Q: What is the target, and where does the binder sit?

A: It is a DUF465 domain-containing protein from Gammaproteobacteria. The site is mostly helical, with adjoining loops, and mixes charged and aromatic side chains.

Q: The target sequence is: MPIPSHSLENDFPEYSDTIQRLNREDLKFKTESETYHKLDKQIRGLEERGVATDDNHFNSLKIQRAHLKDRLYHRISNSHQPPLH

The starting 64-residue minibinder is: SDRAAIERLLYFIDYPGIGPFLFQRYAEVVRRSGPEARERVKRRLRRNPRNIDPALLRAMIAAL

Predicted starting complex, target first:
Amino acid sequence: MPIPSHSLENDFPEYSDTIQRLNREDLKFKTESETYHKLDKQIRGLEERGVATDDNHFNSLKIQRAHLKDRLYHRISNSHQPPLH
Amino acid sequence: SDRAAIERLLYFIDYPGIGPFLFQRYAEVVRRSGPEARERVKRRLRRNPRNIDPALLRAMIAAL
């Protein structure tokens, strides 16, 4: 069984509409979201191949994924607005 | 609720890890929930340190 993905919508279902809007309207957000998903896929591939848990490159990638997800979260939460008339 | 917030923080520690903005959102809830909750979160942070910058990990544990 493949290792589960960590898509933004799976992690932040309460912000699904905001995520979809940002992906449509904000090229920088879309580009960073794509980078996050590529990085997550790369990490999952290394995990499937059994890369050692103390491997410095592998752990660096996981740290990068966590920082990128945190930056995307900050962007999502700051862009979430109640509907205007 | 405080319980739901703690469970959500534990989720983010595991999948795919946690950064400073997410941590700050939940840290005060953990601290006010008492020593059992604080130790539970600290234990989870120590169990899976490879997806957190080591300096950030130390700061998170110290803040709890």

How should I read each step?

A: Every structure is modeled, and every binding effect is a prediction. Each step mutates the parent, the best binder so far, which stays unless a variant improves on it.

Q: First comes F21V/L22F, in helix 2. Both backbones hydrogen-bond to target D70; F21 rests against target D70, Y73 and H74, and L22 against target F12 and Y73. Any binding penalty?

A: Yes, a large predicted penalty. No reliable pose emerges. Valine may be too short for this surface, or phenylalanine too bulky beside it.

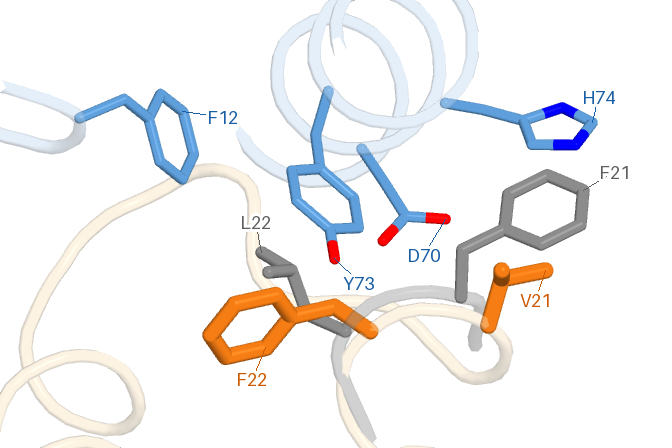
F21V/L22F overlaid on the parent's pose, with old side chains gray, new ones orange, and target F12, D70, Y73 and H74 blue. The close-ups each come from a single predicted structure, whose polar contacts are dashed; some don't hold up in repeat predictions, and the text doesn't count them.

Q: P16S/L22R changes that leucine and the helix 1 proline lying against target H6, R65 and K69. Does binding drop?

A: Yes, it is predicted to drop. The binder's placement is uncertain; arginine perhaps suits leucine's aromatic surroundings poorly.

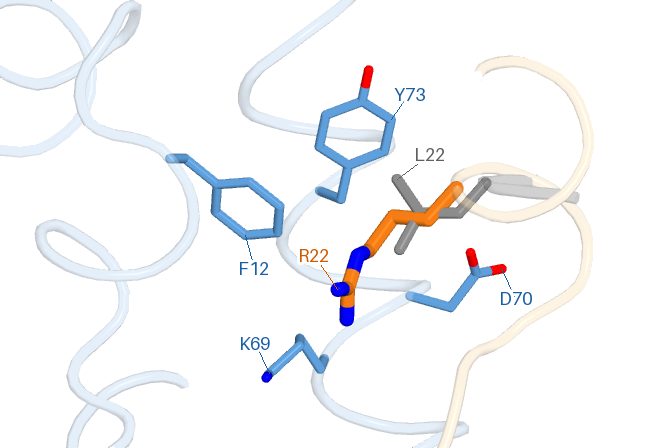
L22R with target F12, K69, D70 and Y73.

Q: Y15H/P16E replaces the same proline and its neighbor, which leans on target H6. Is it predicted to bind more strongly?

A: Yes, far more strongly, and it becomes the parent. H15 makes a backbone hydrogen bond with target K62, while E16 grazes target K62, R65 and A66. Binder R8 switches its salt bridge from target E14 to D11, binder R25 takes over E14, and binder R50 bonds to target N56, though binder Y11 and F12 lose contacts. Glutamate plausibly complements this basic patch, but either mutation could drive the gain.

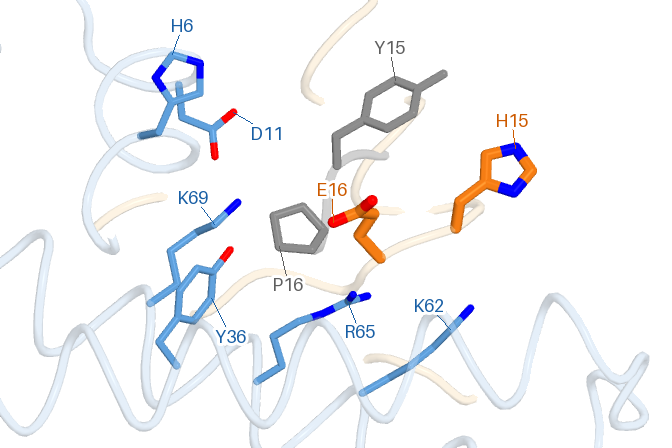
Y15H/P16E with target H6, K62, R65 and K69.

Q: I18M/F21E alters a loop residue brushing target A66 and the ring on target D70, Y73 and H74. Any penalty?

A: Yes, a large one is predicted. E21 hydrogen-bonds to target H74 but sits near the acidic D70, probably causing repulsion. M18 adds nothing visible, and the new links to target D11 and N56 disappear.

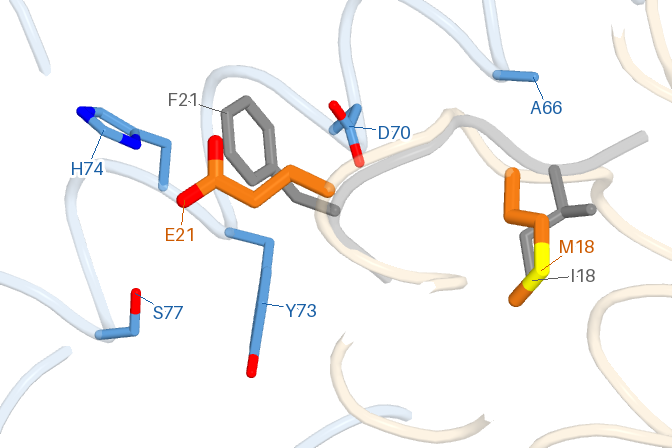
I18M/F21E with target A66, D70, Y73 and H74.

Q: Judge P20S/D53T. Binder P20, in helix 2, skims target H67 and D70, and loop residue D53 hydrogen-bonds to that histidine. Does binding drop?

A: No, predicted binding holds about steady, and the parent stays. S20 makes a backbone hydrogen bond with target D70, and T53 meets target I63, possibly offsetting the lost bond.

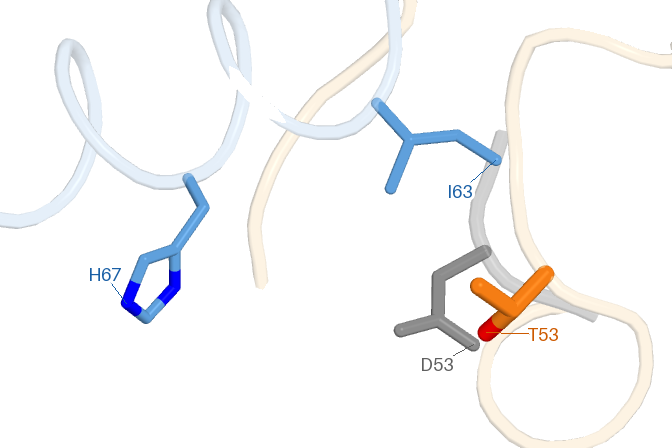
D53T with target I63 and H67.

Q: In G19N/R25H, the loop glycine lightly touches target A66 and D70, while the helix 2 arginine engages target E14, Y15 and Y73. Is stronger binding predicted?

A: No, it appears far weaker, with no dependable pose. Histidine probably cannot replace arginine's reach and charge, and the loop may need glycine's flexibility.

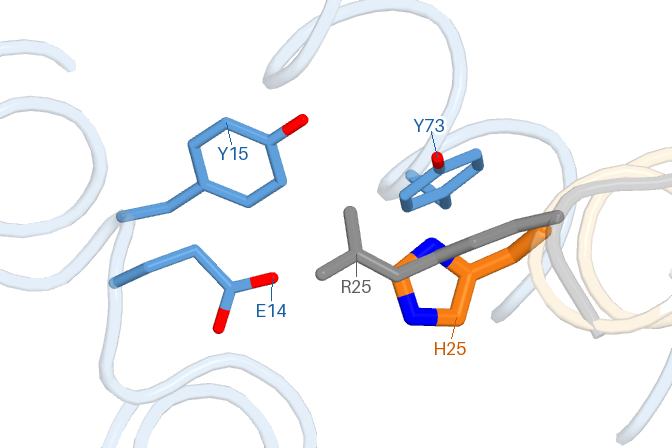
R25H overlaid on the parent's pose, with target E14, Y15 and Y73.

Q: E16P/K42R removes the glutamate near target K62, R65 and A66, and changes a helix 3 lysine with no lasting target contact. Any penalty?

A: Yes, a heavy computed penalty. Proline again lies against target R65 and K69, but binder R8 loses its salt bridge. R42 stays unengaged, so suspicion falls on position 16, where closer packing seems a poor substitute for glutamate.

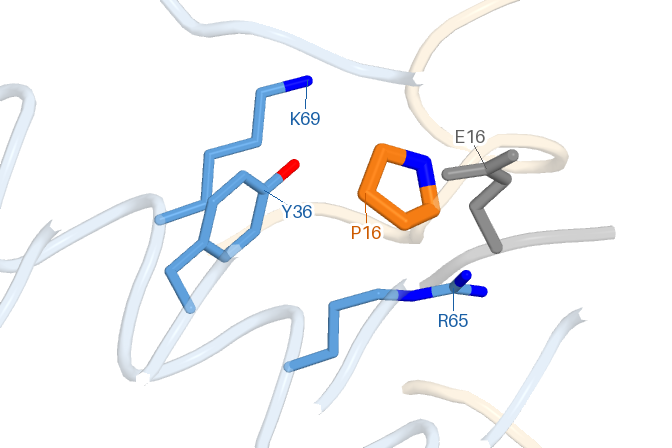
E16P with target Y36, R65 and K69.

Q: Judge F21Y/A59R, which adds a hydroxyl to the ring on target D70, Y73 and H74 and replaces a helix 4 alanine outside the interface. Does binding drop?

A: Yes, it is predicted to drop sharply. Without a trustworthy pose, contacts cannot explain why.

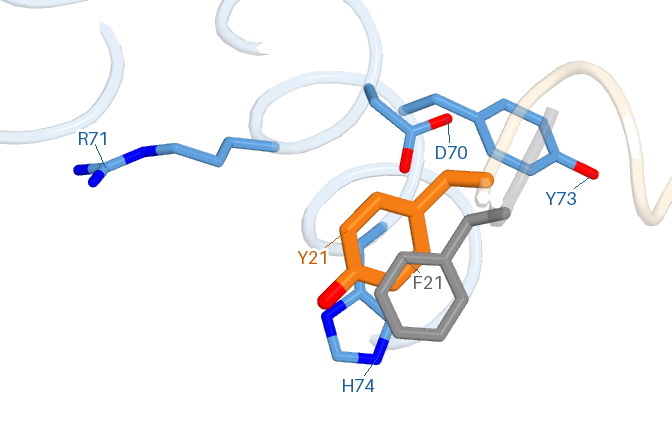
F21Y overlaid on the parent's pose, with target D70, Y73 and H74.

Q: F12H/E16K changes the helix 1 ring resting on target D11 and reverses the charge near target K62 and R65. Is stronger binding expected?

A: No, it appears much weaker in the prediction, and the pose is unresolved. The basic patch may repel lysine, though histidine could contribute.

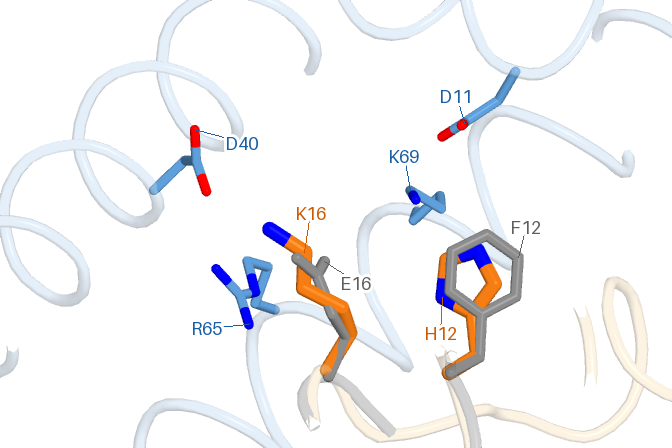
F12H/E16K overlaid on the parent's pose, with target D11, R65 and K69.

Q: F21Y/L22A changes the helix 2 pair covering target F12, D70, Y73 and H74. Any penalty?

A: Yes, a large modeled penalty. The binder sits differently, with Y21 against target F12, A66, K69 and D70, and A22 against target A66 and H67. Both keep their backbone bonds to target D70, suggesting that side-chain fit is also needed to position this helix.

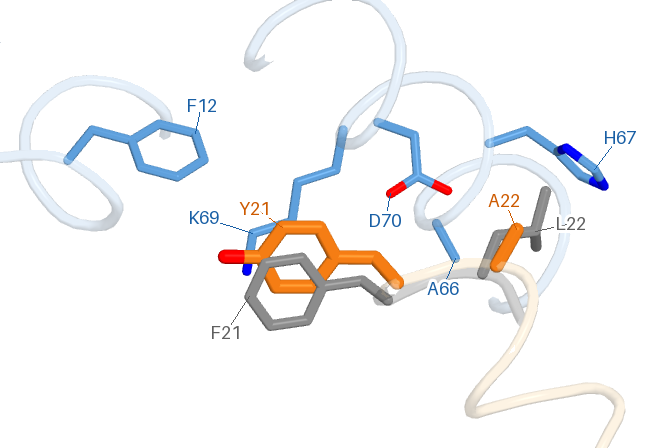
F21Y/L22A with the parent overlaid on the new pose, beside target F12, A66, H67, K69 and D70.

Q: Judge F12Y/L22F. The old phenylalanine touches target D11, and the leucine target F12 and Y73. Does binding drop?

A: Yes, predicted binding falls steeply. Y12 gains a hydrogen bond to target D11, but binder R8 loses its bridge there, and F22 lacks leucine's contact with target Y73. The new bond apparently cannot repay those losses.

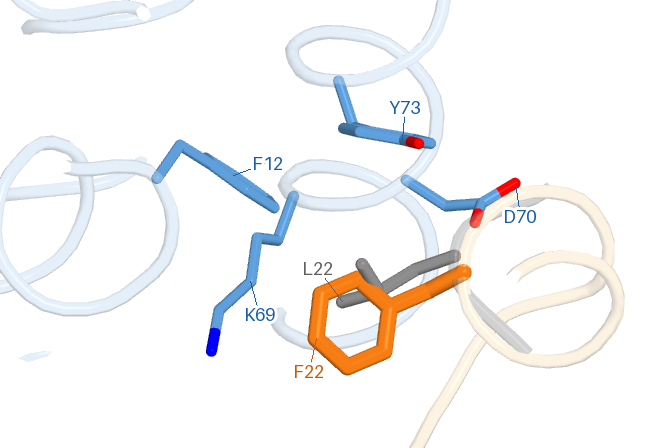
L22F with target F12, K69, D70 and Y73.

Q: I18V/I52A trims loop residues that only graze target A66 and I63, respectively. Is it predicted to bind more strongly?

A: No, far more weakly, with no settled placement. Such light contacts hardly explain that; the isoleucines may support the binder's own shape.

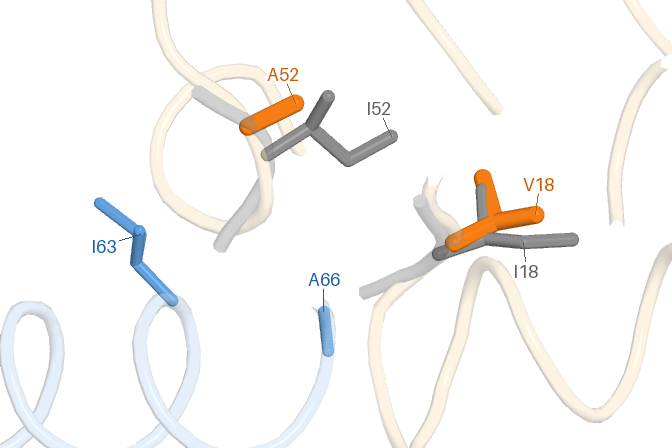
I18V/I52A with target I63 and A66.

Q: G17L/N51F enlarges two loop residues, the first skimming target A66 and the second resting on target K62. Any penalty?

A: Yes, a large one is expected. L17 reaches target H6, R65 and K69, and F51 meets target A66, but the pose shifts. Despite new helix 1 contacts, the binder's arginines lose links to target D11, E14 and N56. The added bulk probably displaces them.

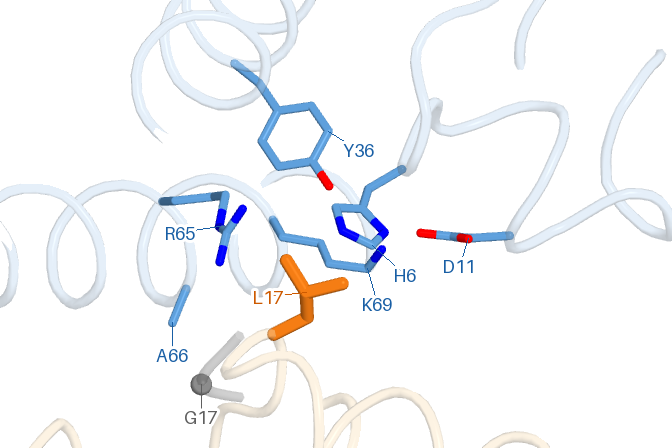
G17L with target H6, R65, A66 and K69.

Q: Judge E16D/N51S, shortening the acid near target K62, R65 and A66 and the loop residue on that lysine. Does binding drop?

A: Yes, computed binding drops. S51 keeps the lysine contact. D16 forms a salt bridge with target K69 but also approaches target D11, whose like charge may outweigh the benefit.

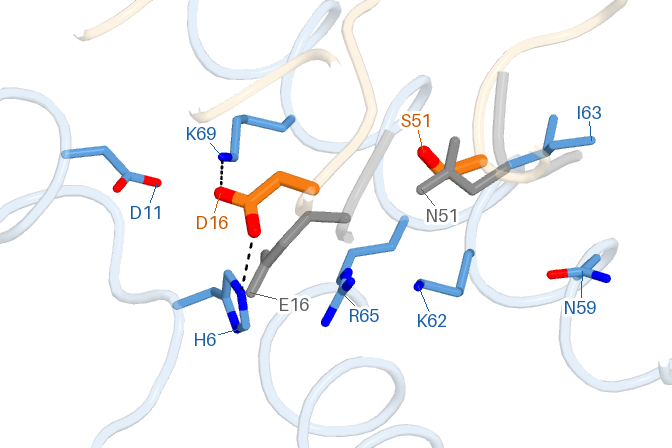
E16D/N51S with target D11, K62, R65 and K69.

Q: In R8K/R50D, the helix 1 arginine pairs with target D11. The loop arginine bonds to target N56 and the D54 backbone, and lies against N59. Is stronger binding predicted?

A: No, it appears weaker. K8 bonds to the backbone of target D11 without a salt bridge, and D50 retains only the contact with target N59. Arginine's reach and multiple hydrogen-bond donors likely matter at one or both positions.

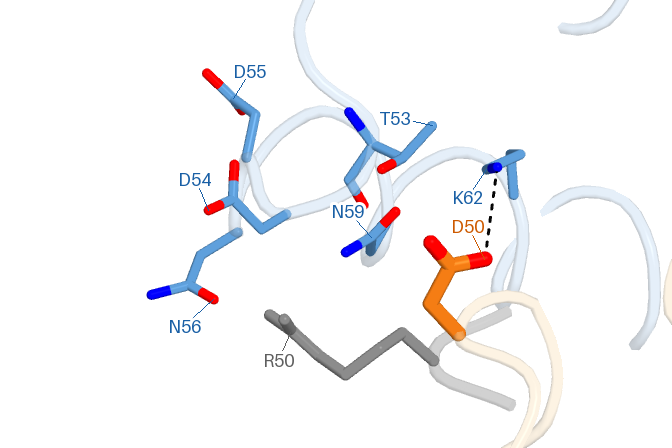
R50D with target D54, N56 and N59.

Q: F12L/F21M replaces the ring on target D11 and the ring on target D70, Y73 and H74. Any penalty?

A: None; it's a predicted bonus, and this becomes the parent. M21 keeps the old contacts, while L12 just brushes target K69. Binder L22 now also meets that lysine, although binder R8 brings a like charge near it. Flexible, nonaromatic side chains may settle more easily, but neither mutation can be credited alone.

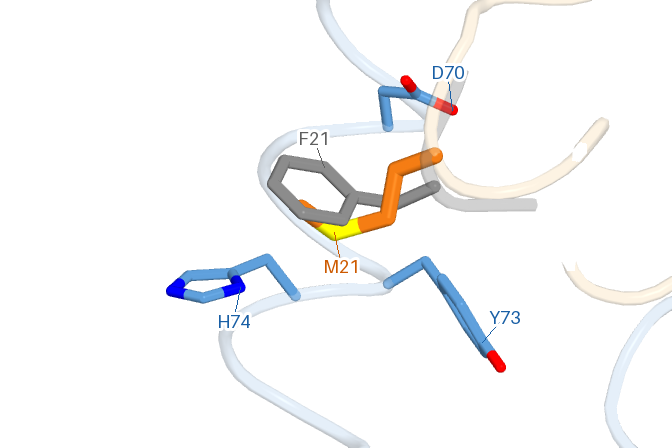
F21M with target D70, Y73 and H74.

Q: Judge G19A/M21Y, changing the loop glycine beside target A66 and D70, and the methionine on target D70, Y73 and H74. Does binding drop?

A: Yes, a steep drop is predicted, with no reliable pose. Every variant with tyrosine at 21 fares badly, suggesting a poor fit, though alanine could also strain the loop.

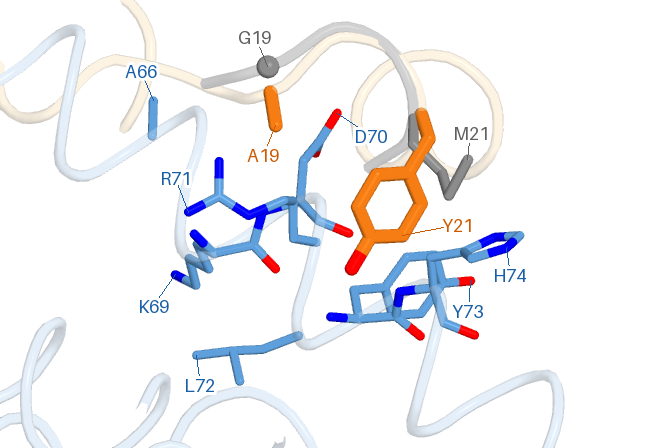
G19A/M21Y overlaid on the parent's pose, with target A66, D70, Y73 and H74.

Q: E16P/M21F restores two starting residues. In this parent E16 has a backbone hydrogen bond with target R65, and M21 covers target D70, Y73 and H74. Is stronger binding predicted?

A: No, it appears far weaker. F21 keeps those contacts and P16 meets target R65 and K69, but binder H15 loses its bond to target K62 and binder R8 its salt bridge. The echo of E16P/K42R suggests proline is the problem.

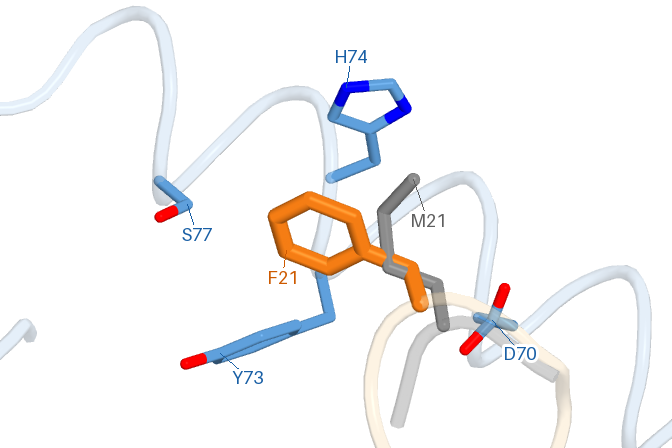
M21F with target D70, Y73 and H74.

Q: N51D/D53H changes loop residues, one resting on target K62 and the other grazing target I63 and H67. Any penalty?

A: Yes, a large predicted penalty. An acid beside lysine looks attractive, but the pose is too uncertain to explain the result.

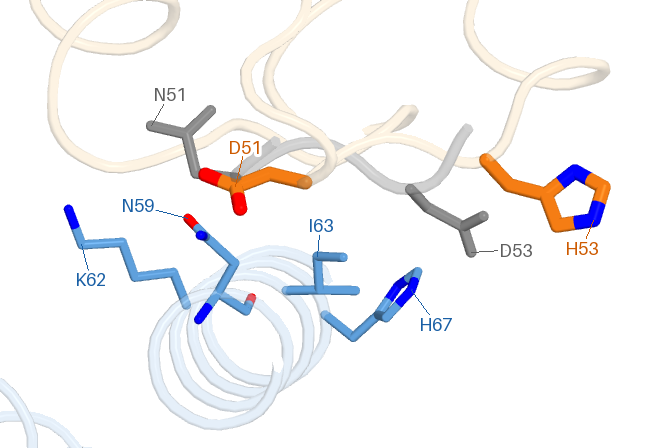
N51D/D53H overlaid on the parent's pose, with target K62, I63 and H67.

Q: Which design comes out best?

A: The one carrying F12L/Y15H/P16E/F21M, with a confidently modeled interface and far better predicted binding than the start. Its sequence is: SDRAAIERLLYLIDHEGIGPMLFQRYAEVVRRSGPEARERVKRRLRRNPRNIDPALLRAMIAAL

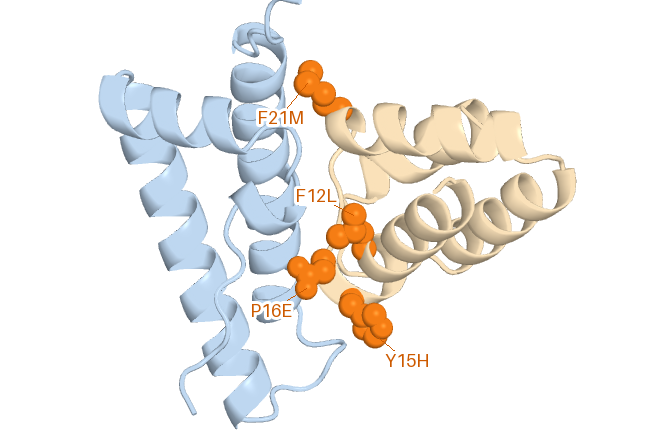
The final complex, with the target pale blue, the binder pale orange, and side chains that differ from the start as orange spheres.

Q: What does this target want from a binder?

A: The predictions favor flexible hydrophobic side chains on helix 2: binder M21 against target Y73 and H74, and binder L22 against target F12 and K69, with both backbones bonded to target D70. They favor arginines at binder positions 8, 25 and 50, reaching target D11, E14 and the D54 to N59 stretch, respectively. Near target K62 and R65, they prefer binder H15, E16 and N51, with leucine at binder position 12.

Because the mutations come in pairs, individual preferences remain inferences. Still, the predictions argue against proline, lysine or aspartate at binder position 16, tyrosine, valine or glutamate at 21, replacing L22, and enlarging the loop glycines at 17 and 19. They favor preserving the pose and its salt bridges over adding contacts that disturb them.